Biochemist: The target is an N-terminal E2 ubiquitin-conjugating enzyme from Opisthokonta, possibly a single domain of it: MAFDLVRKRLTKELKLLTENPTPGIRVVDDFSDMRKIRIDMEGASGTLYDGEQYQLLFKFSDQYPFDSPQVTFIGSNIPLHPHIYSNGHICLSILTDDWSPALSINAVCLSILSMLSSCKDKSRPPDNDWYVRTASSDPKKTRWWYHDDAV

The starting design is a 90-residue minibinder: DDDEEDEEDEKIILAIWRESKRAKRLYRRFKRQGNLKRMIRVLRKAIRRFKKLAKKYKKENPSPDLREFLKWLYRRMRRKLRRLEEKLKQ

In silico complex, binder last:
């Protein structure tokens, strides 16, 4: 059904990423649930994040690739960055308004690495405390408002 | 062969998505404003356009998986519209 198309697309993306690894990006999932994929990310050499290790969680809706994946940092080591909230939420336009079905897991990972690599000053977003206190942890409610549009 | 089918499906997906971008942006704007009536109007128009696009691209021989995905997406859009219309009546 609709999930079969999503699964087929994700299988192809993960195969390509495994066969042609991107430096600093490693898929760490056993693929028991294709809707949730964990990816290790290492900060690029010569950046403020050099040698730092992070983990991303990708969640895919049944509308992927019409909908962007939900992507958050998870675990105890969340990068200190002006566009990354302390709860792991990422302010990145390709995850919202600039998403395109032509993008991929790898493209998202590269965009996140580029965002980290361009950082000149490690800090939290100015509204971090307010955001974290008020942000819904309910991905269905937040995702529903964000992904209500017909595609 | 499977790779060729996947490539054709991806072209169809991207074409339909491109045609839907403006409606998606308008819907998000009205949702941010809390304007339920305009959200419904945009969604109705988007559903009609989506149906026409699905018919148009049927000629491009979409895979069975893509056909089922487009049907499912259409039904989902209609369910969302019904929920919004019920909310307006409340």
């Amino acid at each position: 059904m609709a999930f079969d198309l999503v699964r087929k697309r994700l299988t192809k993306e993960l195969k390509l990423l495994t066969e042609n690894p991107t430096p600093g990006i490693r898929v760490v999932d056993d693929f028991s649930d294709m809707r949730k994929i964990r990816i290790d990310m290492e900060g690029a050499s010569g950046t403020l994040y050099d040698g730092e290790q992070y983990q991303l969680l990708f969640k895919f809706s049944d509308q992927y690739p019409f909908d962007s994946p939900q992507v958050t940092f998870i675990g105890s080591n969340i990068p200190l960055h002006p566009h990354i909230y302390s709860n792991g939420h990422i302010c990145l336009s390709i995850l919202t308004d600039d998403w395109s079905p032509a993008l991929s897991i790898n493209a998202v990972c590269l965009s996140i690495l580029s965002m980290l690599s361009s950082c000149k000053d490690k800090s939290r977003p100015p509204d971090n405390d307010w955001y974290v206190r008020t942000a819904s942890s309910d991905p269905k409610k937040t995702r529903w408002w964000y992904h209500d549009d017909a595609v | 062969d499977d790779d060729e089918e996947d490539e054709e499906d991806e072209k169809i997906i991207l074409a339909i998505w491109r045609e839907s971008k403006r409606a998606k942006r308008l819907y998000r704007r009205f949702k941010r404003q809390g304007n339920l009536k305009r959200m419904i109007r945009v969604l109705r128009k988007a559903i009609r356009r989506f149906k026409k696009l699905a018919k148009k691209y049927k000629k491009e021989n979409p895979s069975p998986d893509l056909r089922e995905f487009l049907k499912w997406l259409y039904r989902r859009m209609r369910r969302k519209l019904r929920r919004l219309e019920e909310k307006l009546k409340q």

Where do they meet?

Structural biologist: Binder helices 1 and 3 cover a largely hydrophobic patch around target Leu5, Phe66 and Pro101, bordered by Lys8, Gln63 and Asp97. All structures and binding outcomes here are computed predictions, not assay results.

Biochemist: Each trial modifies the best binder so far, the parent sequence. First is Glu10Leu+Tyr27Asp+Leu43Val, where only Glu10 grazes the target, at Arg9 and Lys12. Does binding improve?

Structural biologist: No, predicted binding is on a par, so the parent stays. The binder shifts, bringing Asp27 and Val43 against target Trp145 without evident benefit.

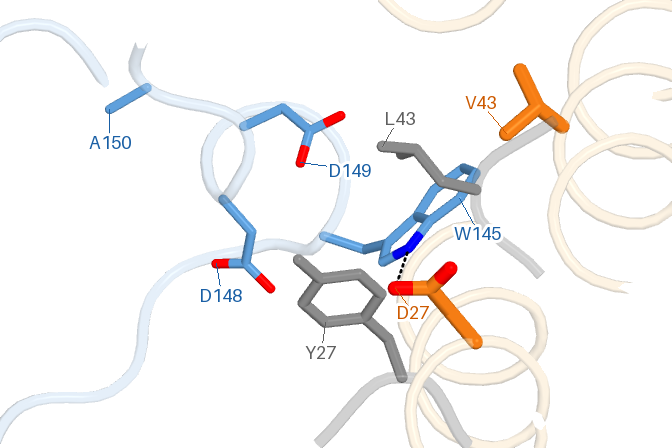
Tyr27Asp+Leu43Val near target Trp145 and Asp148, with old side chains gray, new ones orange and target residues blue. The close-ups each come from a single predicted structure, whose polar contacts are dashed; only those that persist from model to model count as bonds in the text.

Biochemist: Ile13Ala trims a side chain resting on target Phe66 and Pro101. Does it bind more tightly or more loosely?

Structural biologist: More loosely, by prediction, and it is dropped. No reliable binding arrangement emerges. Alanine is probably too small to fill the space against those two rings.

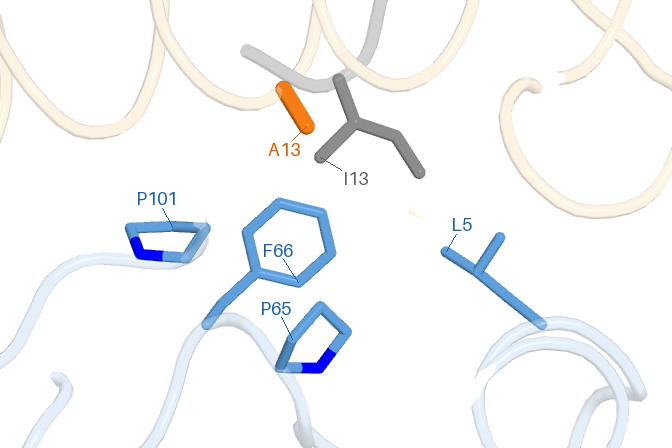
Ile13Ala with target Leu5, Pro65, Phe66 and Pro101.

Biochemist: In Arg76Asp+Lys80Arg, Arg76 starts against target Gln63, while Lys80 has no steady partner. Is binding left intact or changed?

Structural biologist: Intact, as modelled, and the parent stays. In a shifted pose, Asp76 hydrogen-bonds to target Tyr146 and His147, and Arg80 pairs with target Asp149. These polar contacts may only repay the cost of shedding water.

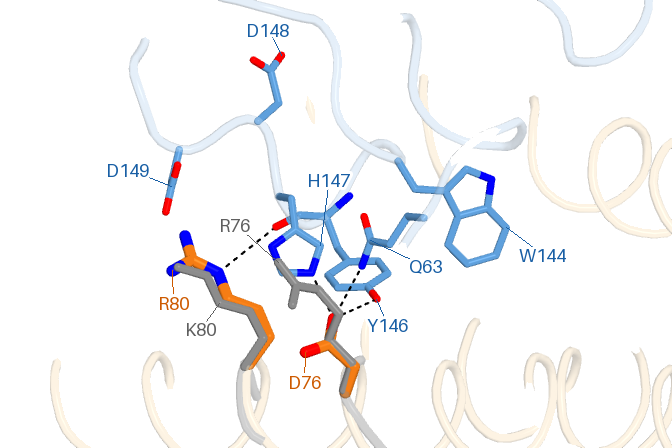
Arg76Asp+Lys80Arg with target Gln63, Tyr146, His147 and Asp149.

Biochemist: Lys31Phe+Lys80Leu+Arg83Met replaces three residues lacking stable target contacts. Tighter or looser?

Structural biologist: Neither; predicted affinity about matches the parent, which is retained. Phe31 meets target Thr142, and Leu80 meets target Trp144 and His147. Extra packing on this C-terminal stretch seems to add little.

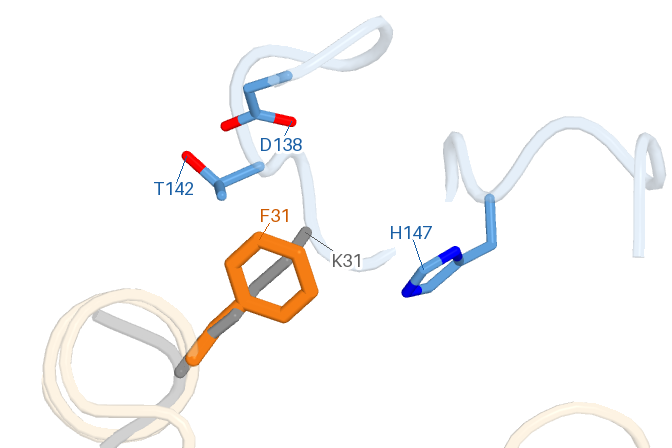
Lys31Phe near target Thr142 and His147, with the old binder overlaid on the new pose.

Biochemist: Next is Glu68Ile+Phe69Tyr. Glu68 brushes target Met1, and Phe69 sits against target Ala2, Leu5, Gln63 and Phe66. Does the grip weaken or strengthen?

Structural biologist: The predicted grip strengthens, and this becomes the parent sequence. Ile68 packs against target Met1. Tyr69 keeps the ring's contacts and adds hydrogen bonds to the target backbone at Gln63 and Tyr64. A hydroxyl anchoring an already packed ring is a plausible reason, though neither substitution is tested alone.

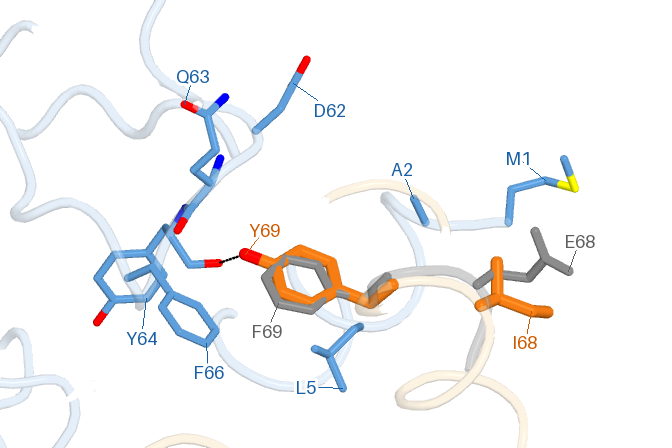
Glu68Ile+Phe69Tyr with target Met1, Leu5, Gln63, Tyr64 and Phe66.

Biochemist: Consider Lys24Arg+Trp72Asn+Lys87Glu. Lys24 touches target Trp144 and hydrogen-bonds to the target's Phe66 backbone, Trp72 covers target Ala2, Asp62 and Gln63, and Lys87 has no partner. True or false: binding weakens.

Structural biologist: False, it is predicted to strengthen, and all three carry forward. Arg24 and Glu87 make no steady contact, and Asn72 only skims the target. Binder Tyr69, however, gains a hydrogen bond to the target's Phe66 backbone, and binder Ile13 reaches target Leu5. Removing the bulky tryptophan may let these residues settle, but the credit cannot be divided.

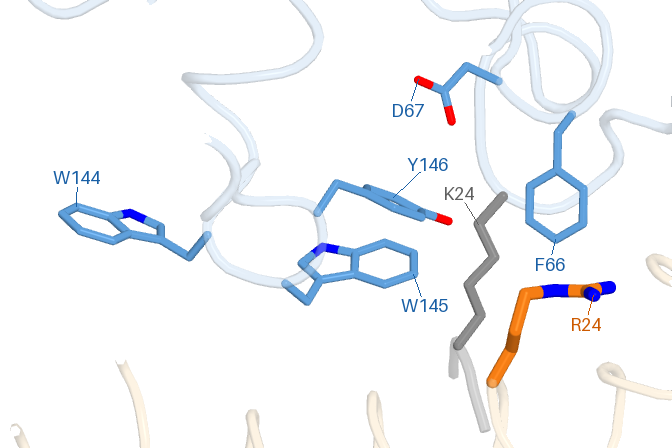
Lys24Arg with target Phe66, Asp67 and Trp144.

Biochemist: In Arg32Lys+Asp65Glu+Leu70Phe, only Asp65 starts at the interface, touching target Leu5 and pairing with Lys8, close to the like-charged Asp4. Does binding improve?

Structural biologist: No, computed binding is comparable, so the parent stands. Glu65 lies along target Phe3, Asp4, Leu5 and Lys8, but the pose shifts and binder Arg28 loses its salt bridge to target Asp97. Gains and losses may cancel.

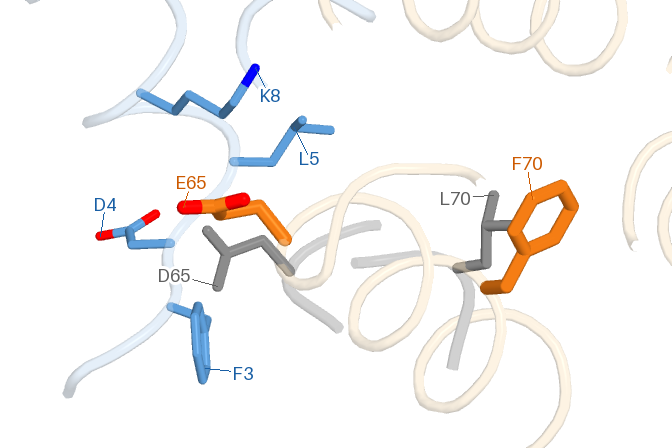
Asp65Glu+Leu70Phe with target Phe3, Asp4, Leu5 and Lys8.

Biochemist: What about Ile16Met+Ile68Val+Arg83Thr? Ile16 rests on target Phe66, Ile68 grazes target Met1 and Ala2, and Arg83 grazes target Val151. Does it hold more tightly or more loosely?

Structural biologist: Neither; it is expected to bind about as well, and is not kept. Met16 only brushes target Phe66, and the other two lose touch, suggesting these contacts are peripheral.

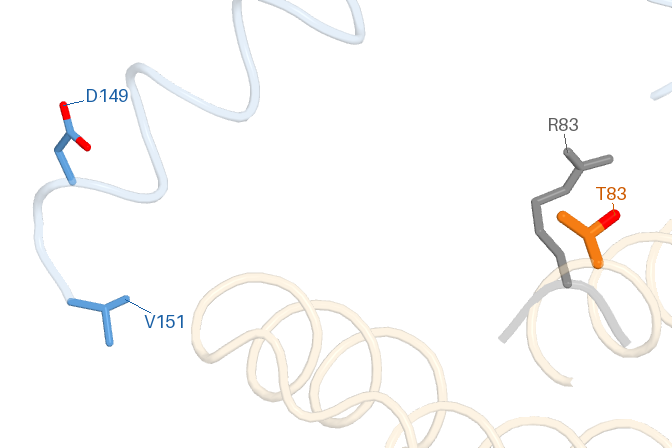
Arg83Thr with target Asp149 and Val151.

Biochemist: In Trp17Ala+Arg32Ile+Lys80Asn, only Trp17 has target partners: Phe66, Trp99, Ser100 and Pro101. Should I expect binding to stay intact or change?

Structural biologist: It changes for the worse in the prediction, so the parent stays. Ala17 retains only target Phe66 and Pro101, and binder Ile13 loses target Pro65. A methyl group probably covers this patch too thinly, although the other substitutions may contribute.

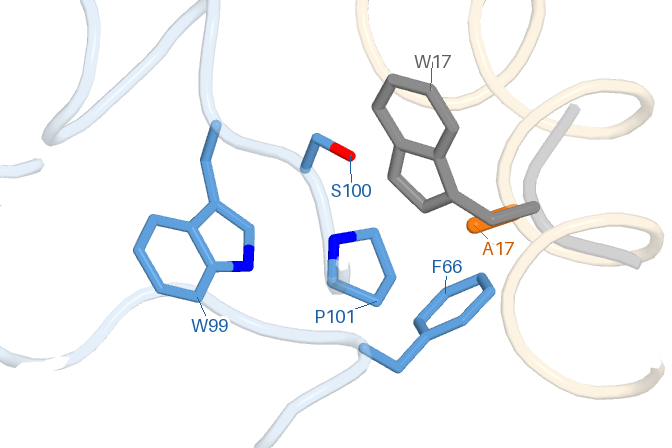
Trp17Ala with target Phe66, Trp99, Ser100 and Pro101.

Biochemist: Now Glu10Asp+Ile13Arg+Leu14Tyr. Glu10 pairs with target Arg9, Ile13 contacts target Leu5, Pro65 and Pro101, and Leu14 contacts target Pro101 and Ala102. Tighter or looser?

Structural biologist: Far looser, as computed, with no dependable pose, and it is discarded. Arginine at binder position 13 would push a charge into a nonpolar patch. That reading fits the Ile13Ala result, though two neighbors also change here.

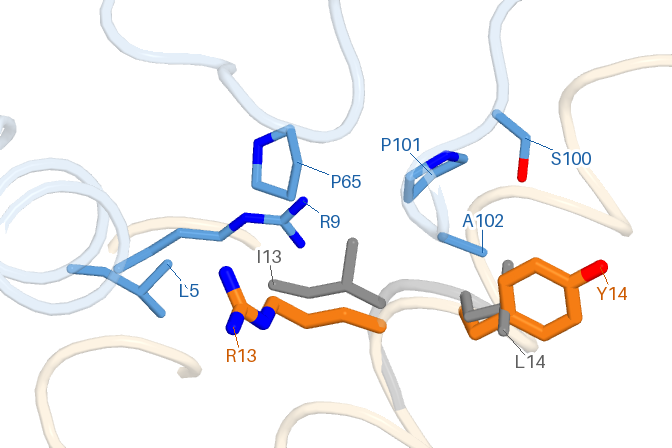
Ile13Arg+Leu14Tyr overlaid on the parent's pose, with target Leu5, Pro65, Pro101 and Ala102.

Biochemist: Trp17His alone replaces the ring spanning target Phe66, Trp99, Ser100 and Pro101. Does that weaken or strengthen the grip?

Structural biologist: It strengthens the modelled grip, giving a new parent sequence. His17 touches target Phe66 and Pro101, just as alanine does, so the contacts do not explain the gain. Perhaps a compact ring fits better than tryptophan while filling space that alanine leaves empty.

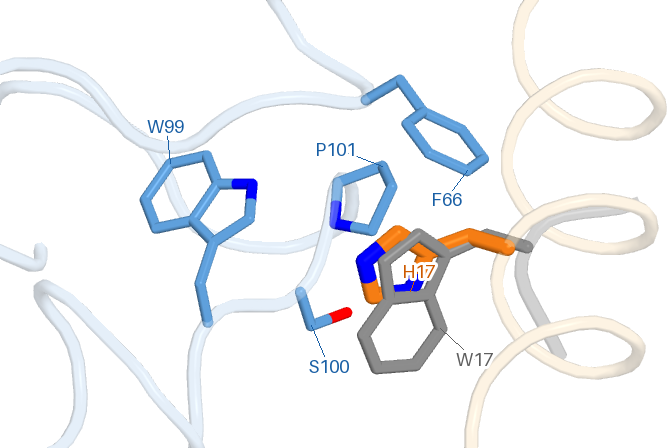
Trp17His with target Phe66, Trp99, Ser100 and Pro101.

Biochemist: Take Arg24Met+Arg28Asp+Ile68Leu. Arg28 forms a salt bridge with target Asp97, while Arg24 and Ile68 skim target Phe66 and Ala2, respectively. True or false: binding weakens.

Structural biologist: True, predicted binding is far weaker, and the parent stays. The binder shifts, with Met24 on target Arg143, Trp144 and Trp145, Leu68 grazing target Met1, and Asp28 unpartnered. Turning an attraction to target Asp97 into a repulsion is one likely cause.

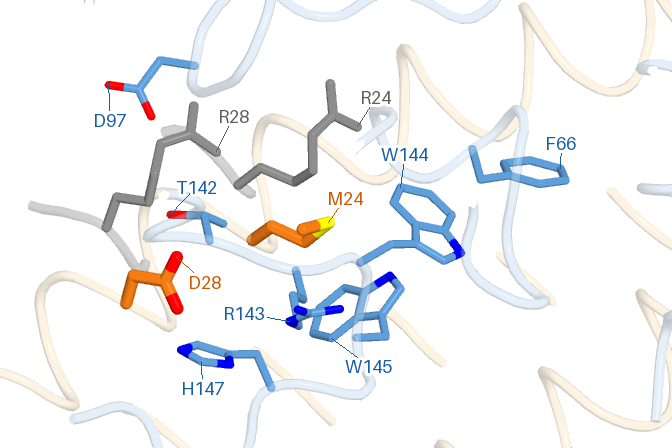
Arg24Met+Arg28Asp with target Phe66, Asp97, Arg143, Trp144 and Trp145.

Biochemist: In Ile13Phe+Arg24Met+Ile68Val, Ile13 starts against target Leu5, Pro65 and Pro101, and the others have those same light contacts. Does binding improve?

Structural biologist: No, computed binding declines sharply, and nothing carries forward. Phe13 lies on target Phe66, Trp99 and Pro101, and Met24 on target Asp97, Trp144 and Trp145. In this shifted pose, binder Leu14 loses target Pro101 and binder His17 loses target Phe66. Phenylalanine may be too bulky, or losing Arg24 may matter.

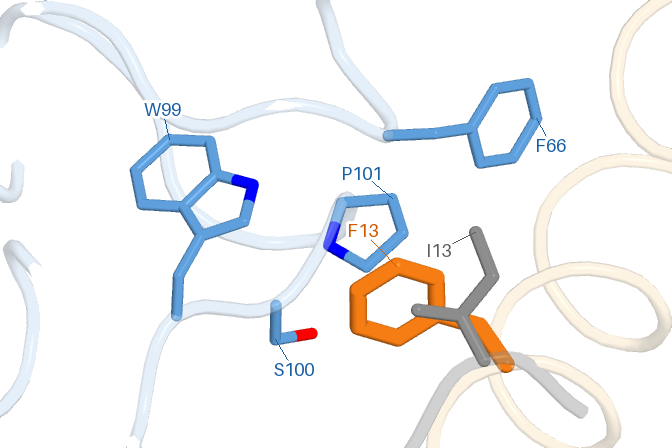
Ile13Phe near target Phe66, Trp99 and Pro101, with the old binder overlaid on the new pose.

Biochemist: Then Asp9Glu+Arg24Leu+Arg28Leu. Asp9 brushes target Leu5, Arg24 brushes target Phe66, and Arg28 pairs with target Asp97. Does it bind more tightly or more loosely?

Structural biologist: Much more loosely, by prediction, and it is dropped. The binder has no convincing placement. Leucine cannot replace the salt bridge, and removing both arginines probably reduces attraction to this acidic edge.

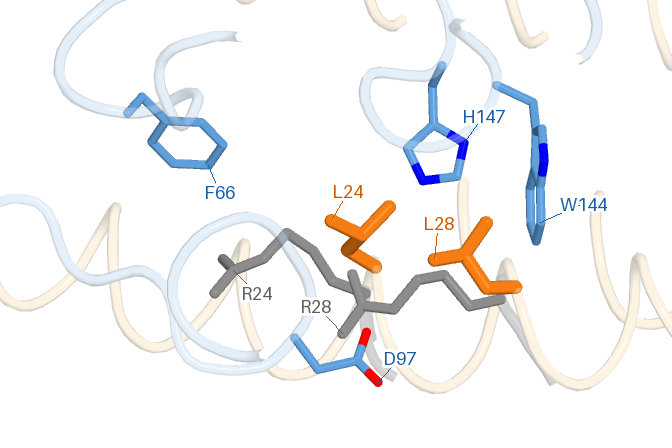
Arg24Leu+Arg28Leu overlaid on the parent's pose, with target Phe66 and Asp97.

Biochemist: With Ser20Asn+Arg24Ala+Leu73Phe, the first two positions lightly touch target Phe66, and Leu73 packs against target Gln63 and Phe66. Is binding preserved or changed?

Structural biologist: Changed, much for the worse as modelled, so the parent remains. No trustworthy pose is available, though Phe73 might crowd the patch. Every variant removing Arg24 fares far worse, which its slight contact does not explain, but each carries other substitutions too.

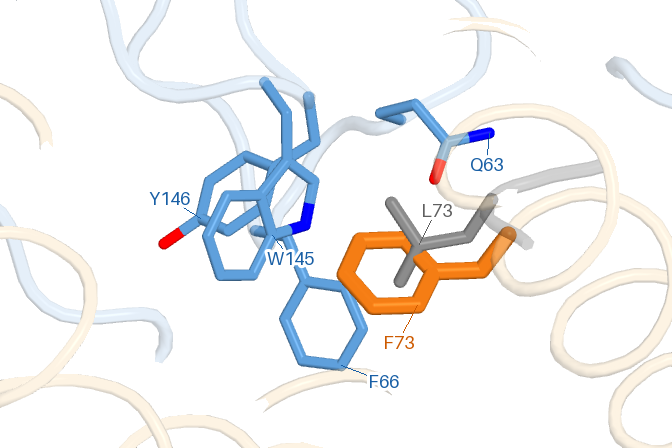
Leu73Phe with target Gln63, Phe66, Trp145 and Tyr146.

Biochemist: In Gln33Glu+Ala46Met+Asp65Leu, only Asp65 engages the target, pairing with its Lys8 while close to its Asp4. Tighter or looser?

Structural biologist: Tighter, in the prediction, and this becomes the parent sequence. Leu65 packs against target Asp4 and Leu5, Met46 reaches target Val151, and Glu33 has no partner. Binder Asp2 now pairs with target Lys8. Exchanging charge repulsion for packing may help, consistent with the lack of gain when glutamate keeps the charge at position 65, but Met46 could also contribute.

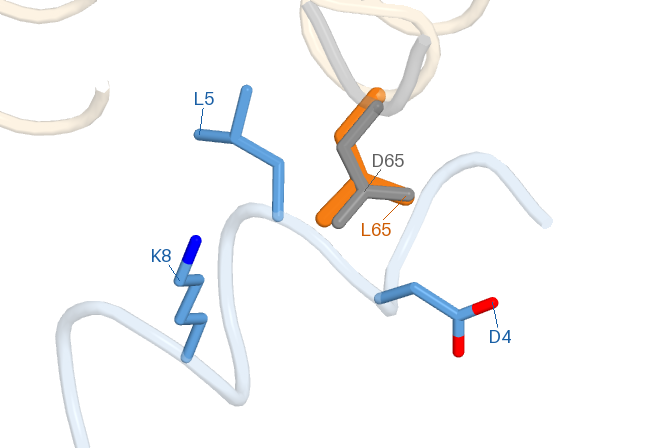
Asp65Leu with target Asp4, Leu5 and Lys8.

Biochemist: In Arg25Lys+Phe30Ala+Lys80Arg, only Lys80 has a steady target partner, Asp148. True or false: binding weakens.

Structural biologist: True, it is predicted to be far weaker, and the parent stays. Arg80 keeps the salt bridge, yet the binder adopts a different pose. These contacts offer no explanation; losing Phe30 might disturb the binder's own helix packing.

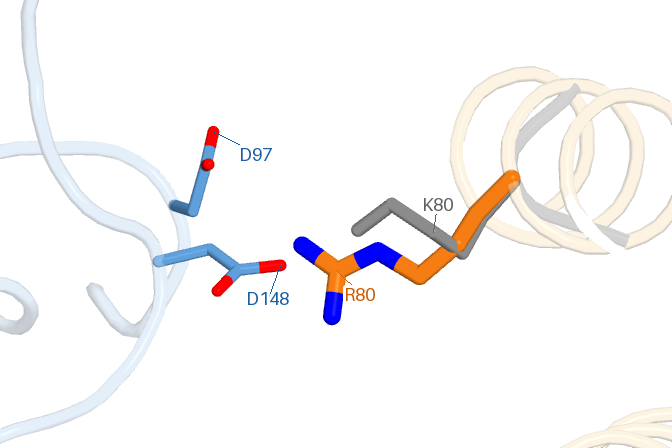
Lys80Arg with target Asp97 and Asp148, the old binder overlaid on the new pose.

Biochemist: Asp2Arg reverses a charge paired with target Lys8. Does the grip weaken or strengthen?

Structural biologist: Neither, the computed grip is essentially unchanged, and the parent is kept. Arg2 has no steady contact, while binder Arg83 gains a salt bridge to target Asp148. The lost pair seems dispensable, perhaps because binder Asp6 also engages target Lys8.

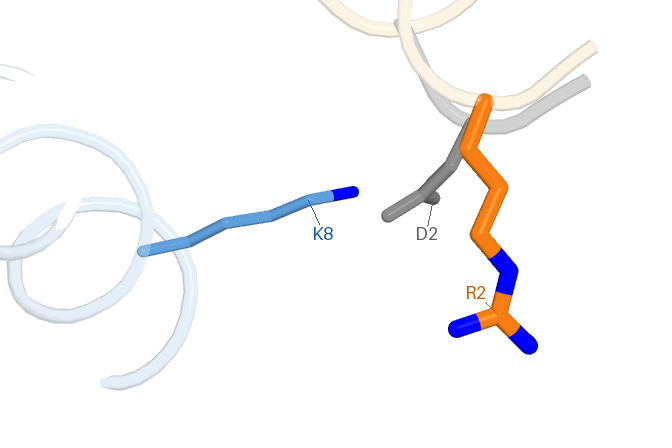
Asp2Arg with target Lys8.

Biochemist: Which design is best overall?

Structural biologist: The one combining Glu68Ile+Phe69Tyr, Lys24Arg+Trp72Asn+Lys87Glu, Trp17His and Gln33Glu+Ala46Met+Asp65Leu. Its interface is confidently modelled, and its predicted binding is far better than the starting design's: DDDEEDEEDEKIILAIHRESKRARRLYRRFKREGNLKRMIRVLRKMIRRFKKLAKKYKKENPSPLLRIYLKNLYRRMRRKLRRLEEELKQ

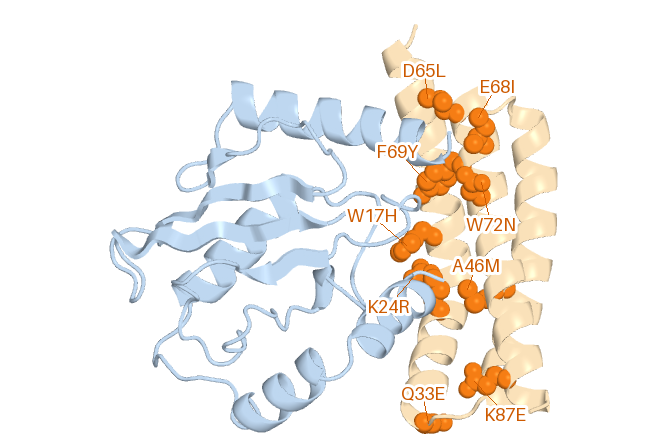
The final complex, with the target pale blue, the binder pale orange and side chains that differ from the start as orange spheres.

Biochemist: What does this target want from a binder?

Structural biologist: The predictions favor closely fitted coverage of target Leu5, Phe66 and Pro101. On the binder, that means aliphatic Ile13, Leu14 and Leu73, a compact histidine ring at 17, and a tyrosine at 69 that both packs and hydrogen-bonds to the target backbone. Of these, only positions 13 and 17 are tested by single substitutions.

Around that center, they favor binder Leu65 beside target Asp4, binder Arg24 against target Phe66, and binder Arg28 paired with target Asp97. Acidic residues near the binder's N terminus complement target Lys8 and Lys12.

They argue against shrinking Ile13 and, less directly, against charge or bulk there, alanine at 17 or 30, phenylalanine at 73, and removing Arg24 or Arg28. Extra contacts around target Trp144 and Trp145 bring no predicted gain, so the fit at the central patch comes first.